Ranking nanobody variants against a plasmid stabilization protein

The target was a plasmid stabilization protein from Pseudomonadota, and the binder was a 121-residue nanobody.

Target sequence: MPARKKRLEWSKTALAELAEGMVFYAERNPDAARRMLQEINKAALSLIAPTLPASGRPGRVPGTRELVLGRRTPYTIIFQAQPDGVTVVVLSVMHHAREYP

Starting nanobody: DVQLVESGGGLVQAGGSLRLSCAASGFTSGNSLDYWGRQAPGKGREWVSGIISSTGSTAYASSVKGRFTISRDNAKNTLYLQMNNLKPEDTALYYCARFELGSSGGFPEYWGQGTQVTVSS

Folding the sequences together gives this model.
Amino acid sequence: MPARKKRLEWSKTALAELAEGMVFYAERNPDAARRMLQEINKAALSLIAPTLPASGRPGRVPGTRELVLGRRTPYTIIFQAQPDGVTVVVLSVMHHAREYP
Amino acid sequence: DVQLVESGGGLVQAGGSLRLSCAASGFTSGNSLDYWGRQAPGKGREWVSGIISSTGSTAYASSVKGRFTISRDNAKNTLYLQMNNLKPEDTALYYCARFELGSSGGFPEYWGQGTQVTVSS
């Protein structure tokens, strides 16, 4: 059966968190900041892969899911599949050192 | 298909000012993280300042904070860097770059060729 094409959207909160984190890291190590941005992007795109999309784990906030990135990129993508069955929204890109709920 | 072209570099005496421009051409979609970087001879690349096109949020490297101002004209698709109180250590090739942020296709990164800024003492 043909799979419906999935779509990735980013909340304004997630975009702001991404930008702040990348500028912060770039001041210390520009090459690492670029790699982290690319790894976060790759991980987010995996949520909408046409086959075997990443699903993460249940999030701490009800109705959300979490995709924890690897040791080189200490971020967690907090996301939610939408009722339309094709849209995944990145709600937050959370650095592991931050507390959340 | 996106092309970034920097301009506004030149020779300036210490204490002077320059305004760099980065004009983008070609189709762009979604939101972007735009930034200025620089590379002095014999040194590594340094991020100078960045801005998020959708929120206007900015950040600056500590070495330029208070002296440099990044801004963006969304209608002209042009990024600016106002550089005041220039110092000899600001001498570098300045380049703009853009990460396309969006709902599909990932985060392509685009680069300009750079514009030389030389600050004489």

The site on the target consisted of a helical surface between L15 and L45 and a short strand, L8 to W10. Numbering here is sequential along each chain and follows no antibody scheme. All structures and outcomes came from comparing computed models of the complex, and none was measured. Each variant was built on the best design so far, which I call the parent sequence, and every mutation was in the binder.

Variant 1 combined I52L in CDR2 with S104K in CDR3. I52 had rested against target A19, while S104 had only grazed target L8. Placed in the starting design, the pair shifted predicted binding favorably and was carried forward. L52 reached target V23 as well as A19, and K104 lay loosely along the target strand. Beside it, binder S103 and G105 gained backbone hydrogen bonds to target W10 and L8, respectively. Binder F99 also picked up target R34, while binder A59 lost target V23. Better pairing with the strand may have helped, but neither mutation can be credited alone.

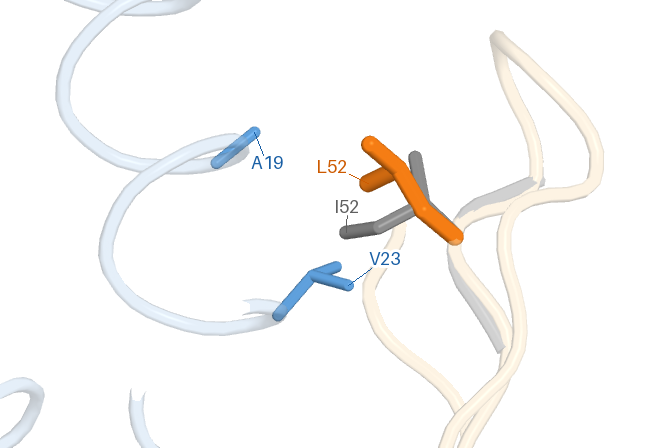
I52L near target A19 and V23, with the old binder laid onto the new pose, the old side chain gray, the new one orange and target residues blue. These views use one predicted model apiece and draw its polar contacts as dashes; only those that persist from model to model count as bonds in the text.

Variant 2 was Y35R in CDR1, where the tyrosine had hydrogen bonded to target R34. The predicted outcome was a more stable complex, so this became the parent sequence. The new arginine sat close to target R34, a pairing of positive charges that would normally be unfavorable. The backbone of binder Y60 gained a hydrogen bond to target E27, so the binder may have settled differently, but the local contacts did not explain the gain.

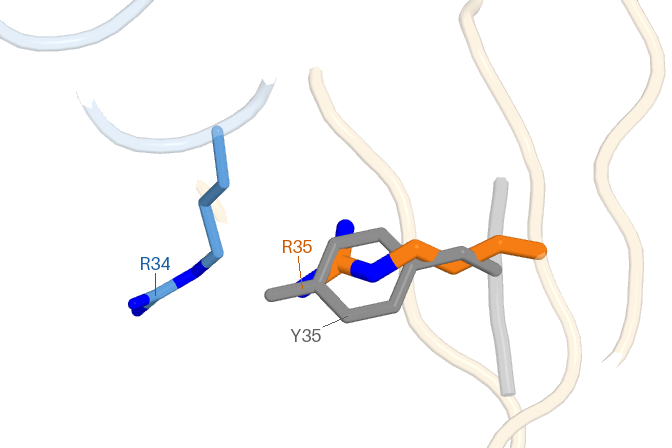
Y35R beside target R34.

Variant 3 made N31V in CDR1, at a residue in light contact with target L15. I'd call it a loser for predicted binding, by a wide margin. The valine made no lasting contact, and the bond from binder Y60 to target E27 disappeared. A branched, nonpolar residue may have suited the loop's shape less well than asparagine, though so faint an original contact says little about the cause.

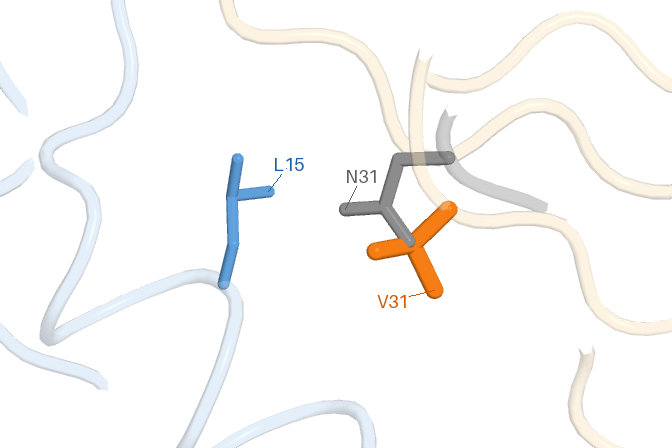
N31V near target L15.

Variant 4 put K104E into CDR3, where the lysine had brushed target L8 and E9. Of the two, the parent sequence was by far the better predicted binder. The glutamate found no consistent partner, and binder Y60 again lost its bond to target E27. Repulsion from the nearby target E9 is a plausible reason, although the lysine had formed no salt bridge with it.

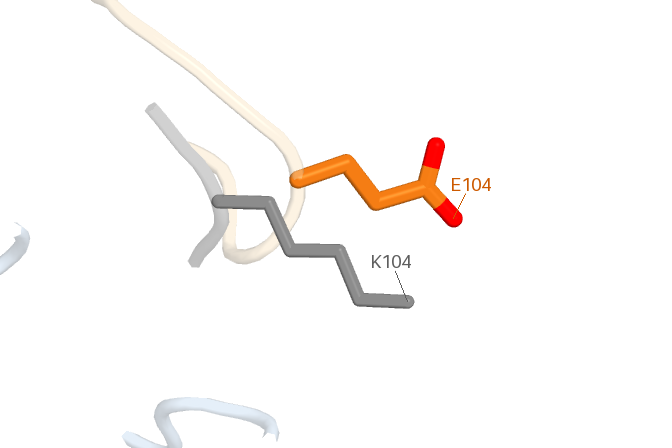
K104E with the old binder laid onto the new pose and no target residue close enough to draw.

Variant 5 paired L33I in CDR1 with S103G in CDR3. L33 had lightly touched target M22, V23 and L37, and S103 had bonded backbone to backbone with target W10. In the prediction, this binder greatly underperformed the parent sequence. I33 fitted more closely against target M22 and L37, but G103 merely skimmed the strand, without the hydrogen bond. Glycine may have loosened the loop at a cost that closer packing could not repay, but the mutations were not tested separately.

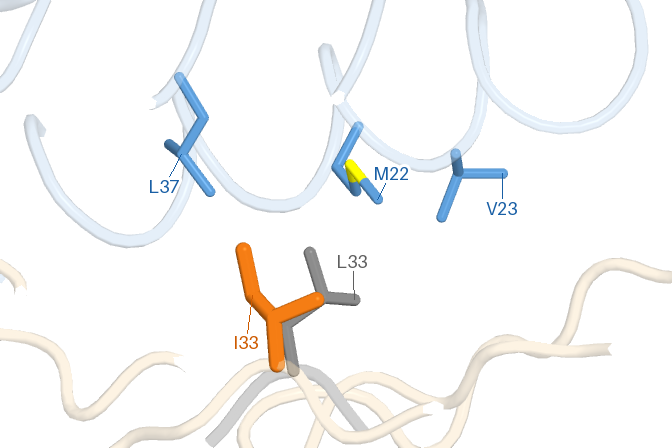
L33I with target M22, V23 and L37.

Variant 6 was G106W in CDR3, where the glycine had sat just within reach of target N41 and L45. With this mutation, predicted affinity fell sharply. The binder could no longer be placed reliably on the target, so there were no new contacts to trust. My inference is that the loop needed either glycine's small size or the unusual backbone angles it permits.

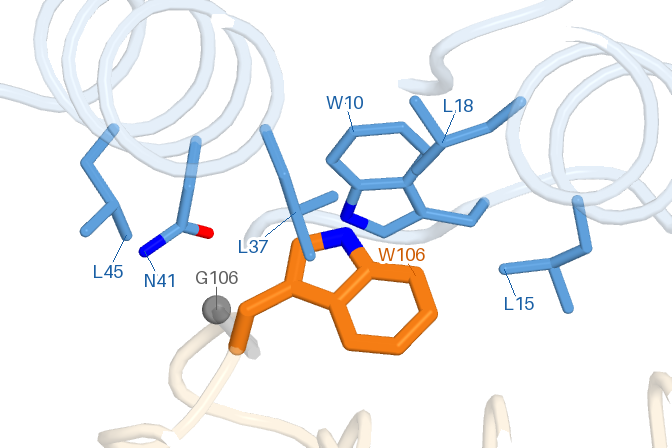
G106W among target W10, L15, L18, L37, N41 and L45.

Variant 7 made S57A in CDR2, at a serine that had only just met target V23. In the parent sequence, it shifted modelled binding very unfavorably. The binder's position became uncertain. The hydroxyl may have supported the loop's shape, but that slight contact did not account for such a large loss.

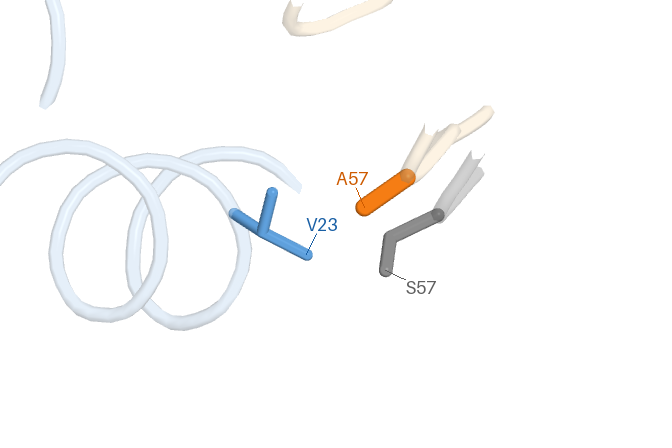
S57A near target V23.

Variant 8 was F107G in CDR3. The phenylalanine had nestled among target W10, L15, L18, L37 and N41, with its backbone hydrogen bonded to N41. The computed outcome was a strongly destabilized complex, with no dependable binding geometry. The ring had covered a largely hydrophobic patch spanning strand and helices, so removing it probably took away a central anchor.

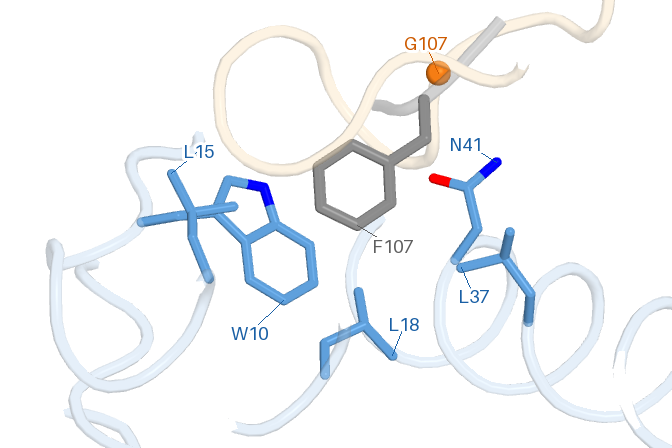
F107G laid onto the earlier design's pose, with target W10, L15, L18, L37 and N41.

Variant 9 brought E109Q to CDR3, where the glutamate had formed a salt bridge with target R34. On the predictions, I'd call it a heavy loser. The model could not settle where the binder belonged. Glutamine has nearly the shape of glutamate without the charge, which suggests that the attraction to target R34 mattered.

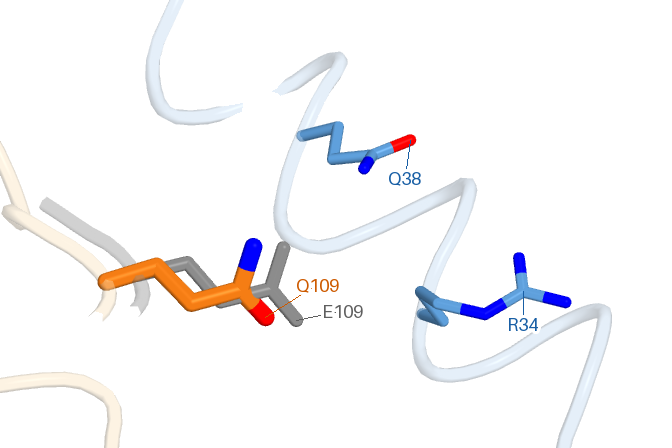
E109Q with target R34 and Q38.

Variant 10 combined A59Y in CDR2 with F107I in CDR3. A59 had lain against target E27, and F107 had occupied the patch around target L18 and L37. Between this variant and the parent sequence, the prediction strongly preferred the parent. No trustworthy arrangement emerged. Tyrosine may have crowded the helix, and isoleucine may have filled the ring's space poorly, but their shares of the loss are unknown.

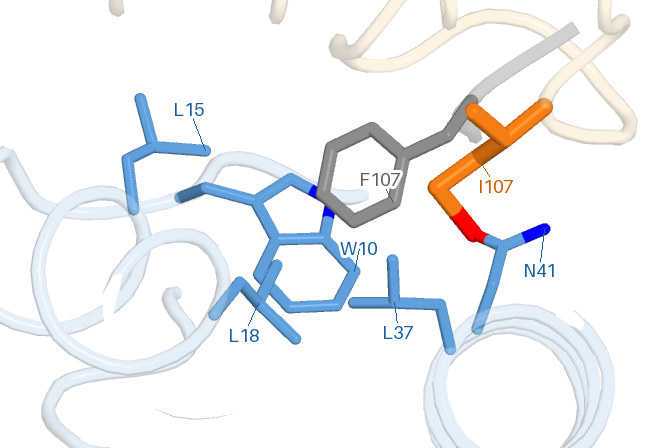
F107I among target W10, L15, L18, L37 and N41.

Variant 11 joined the CDR1 reversion R35Y to G105S in CDR3. Binder R35 had been near target R34, and the G105 backbone had hydrogen bonded to target L8 and W10. The binder bearing both was predicted to fall far short of the parent sequence, and its placement was unreliable. It differed from variant 1, which had a defined interface, only by G105S. That points to the serine, which may have hindered the backbone shape needed to meet the strand.

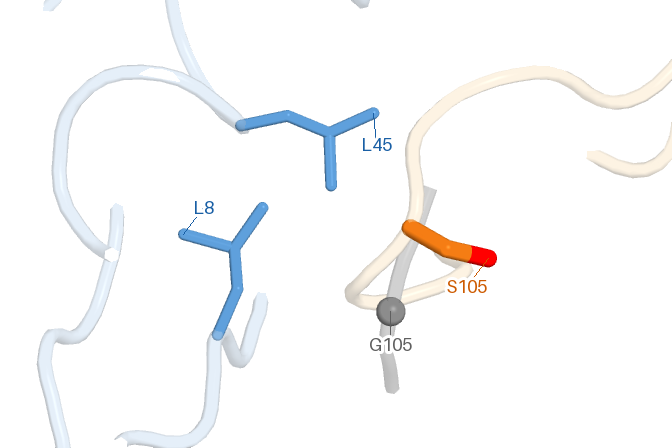
G105S laid onto the earlier design's pose, with target L8 and L45.

Variant 12 was G106Q, at the CDR3 glycine on the fringe of target N41 and L45. The binder's expected affinity dropped steeply, and its contacts could not be assigned with confidence. A flexible polar side chain had now fared as the bulky aromatic one did, suggesting that this position had little tolerance for added bulk or reduced backbone freedom.

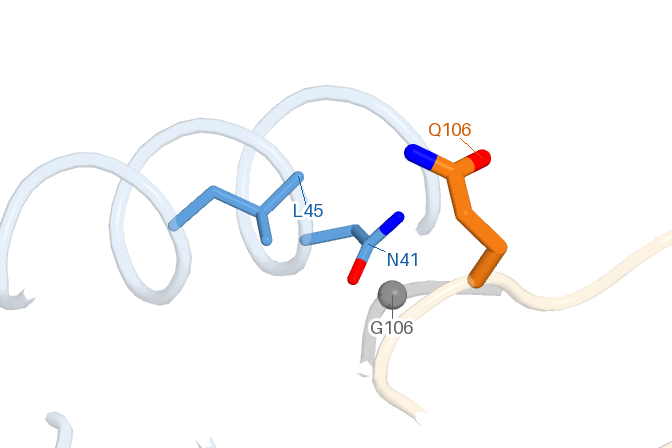
G106Q near target N41 and L45.

Variant 13 carried G105D and E109D, both in CDR3. G105 had held the target strand through its backbone, and E109 had paired with target R34. Together they moved predicted binding far in the unfavorable direction, leaving no well-defined complex. Aspartate at 105 may have disturbed the loop as serine seemed to, and at 109 it may have been too short for the salt bridge. Either could have been enough.

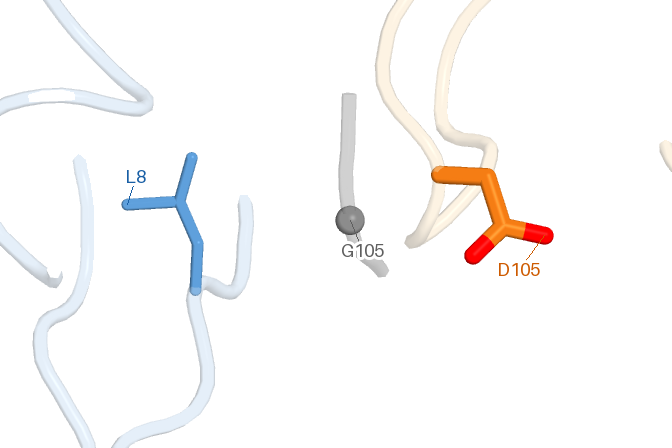
G105D beside target L8.

Variant 14 made L52V in CDR2, where the leucine was by then resting only on target A19. The predicted result was a stabilized complex, and this became the parent sequence. V52 contacted both target A19 and V23. Nearby, binder T55 and S57 gained hydrogen bonds to target E20, and binder A59 regained target V23. The smaller hydrophobic side chain probably let the whole loop sit more snugly on the helix.

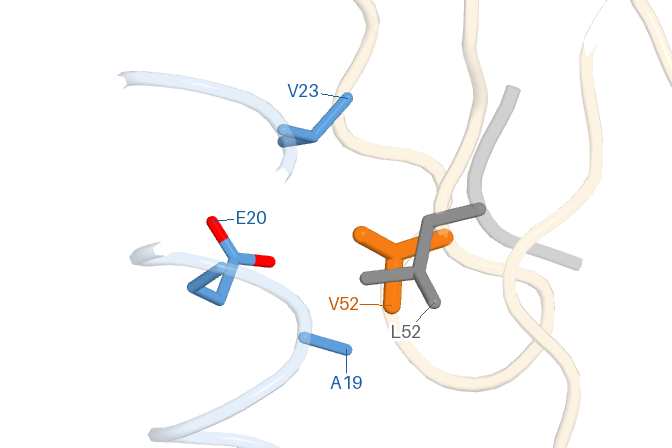
L52V with target A19, E20 and V23.

Variant 15 paired V52R in CDR2 with K104M in CDR3. V52 had covered target A19 and V23, while K104 had glanced off target L8. I'd rate the pair a big loser for modelled binding. R52 lay against target A16 and A19, and M104 against target R7. Binder T55 and S57 lost their bonds to target E20, and binder K65 lost a salt bridge with target E27. The long arginine may have displaced CDR2, though removing the charge at 104 could also have contributed.

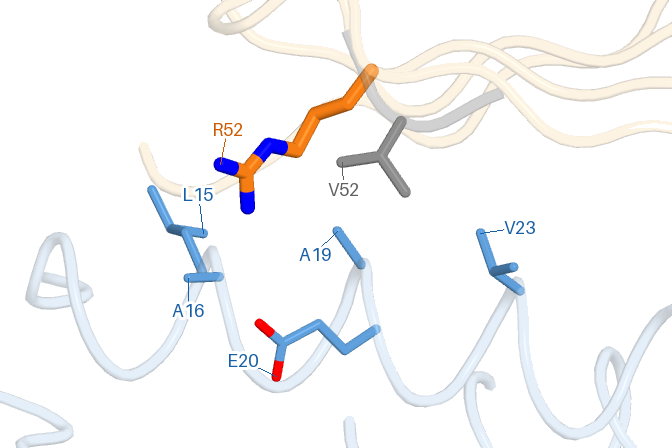
V52R among target L15, A16, A19, E20 and V23.

Variant 16 was F107Y, at the CDR3 ring surrounded by target W10, L15, L18, L37 and N41. Of the two designs, the parent sequence was expected to bind much better. The variant had no convincing position on the target. Tyrosine adds only a hydroxyl, so the patch probably lacked either room or a polar partner for it. Alongside the glycine and isoleucine variants, this suggested a close fit to phenylalanine.

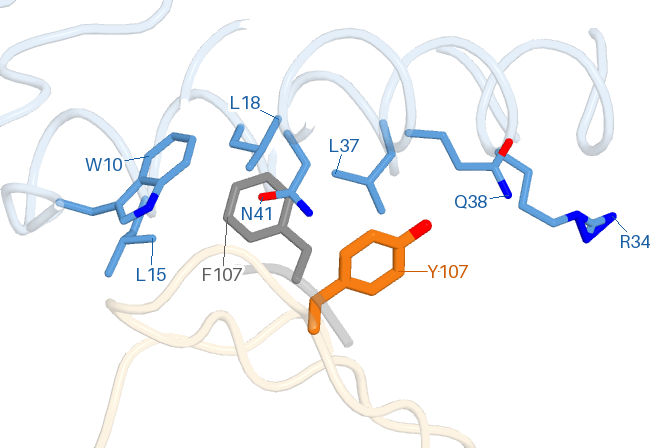
F107Y with target W10, L15, L18, R34, L37, Q38 and N41.

Variant 17 combined A59M in CDR2 with K104M in CDR3. A59 had been tucked against target V23 and E27, and K104 had made marginal contact with target L8. This binder's computed performance was far below that of the parent sequence, and its orientation was unresolved. Crowding at 59 would fit the A59Y variant too, but K104M was also in variant 15, and none of these mutations was tried alone.

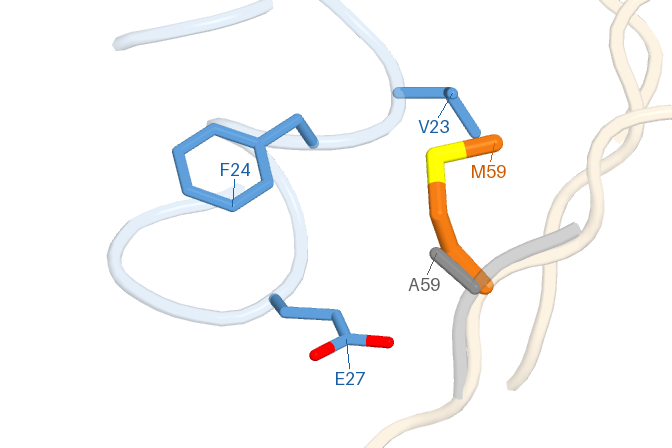
A59M laid onto the earlier design's pose, with target V23, F24 and E27.

Variant 18 made F99L in CDR3, where the ring had leaned on target R34, L37 and Q38. With this mutation, predicted affinity held about steady, and the parent sequence was kept. L99 retained only target L37, and the backbone bonds from binder G105 to target W10 and from binder F107 to target N41 were lost. Hydrophobic contact with target L37 may have been sufficient here, although the contacts did not explain why those losses cost so little.

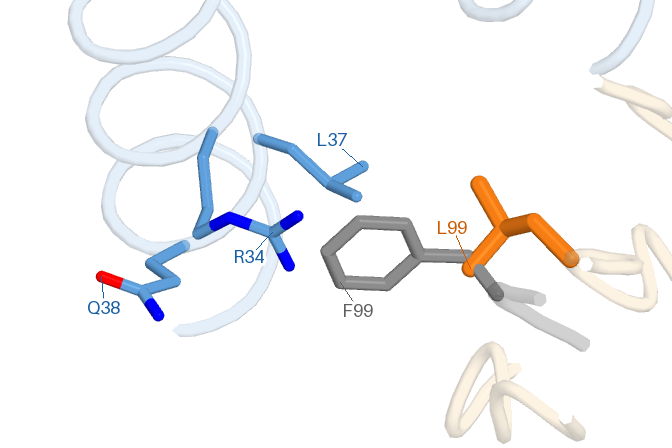
F99L with target R34, L37 and Q38.

The best design overall was variant 14, which differed from the start by Y35R, I52V and S104K. It ranked far above the starting nanobody, and its interface was predicted with moderate confidence.

Final nanobody: DVQLVESGGGLVQAGGSLRLSCAASGFTSGNSLDRWGRQAPGKGREWVSGIVSSTGSTAYASSVKGRFTISRDNAKNTLYLQMNNLKPEDTALYYCARFELGSKGGFPEYWGQGTQVTVSS

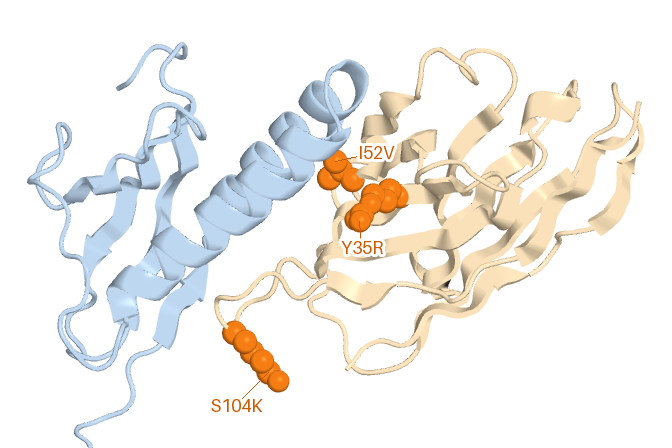
The whole final complex, with the target pale blue, the binder pale orange and the side chains that differ from the start as orange spheres.

For this target, the predictions favored a CDR3 with phenylalanine at 107 on the hydrophobic patch around target W10, L15, L18 and L37, and glutamate at 109 facing target R34. They favored glycines at 105 and 106, where the loop met the target strand, while position 99 accepted either phenylalanine or leucine. In CDR2 they preferred a compact hydrophobic valine at 52 against target A19 and V23, hydroxyl side chains at 55 and 57 beside target E20, and probably a small residue at 59. The binder's framework completed the interface, with W47 on target A26, E27 and P30, and Y60 and K65 engaging target E27. Asparagine at binder position 31 and arginine at 35 were preferred for unclear reasons, and lysine at 104 ranked well above glutamate.

The changes to avoid, on these predictions, were replacing binder F107 even with tyrosine, adding side chains at 105 or 106, neutralizing 109, making 104 acidic and removing the hydroxyl at 57. Large residues at 52 or 59 and glycine at 103 also looked unfavorable, though that evidence came only from paired mutations.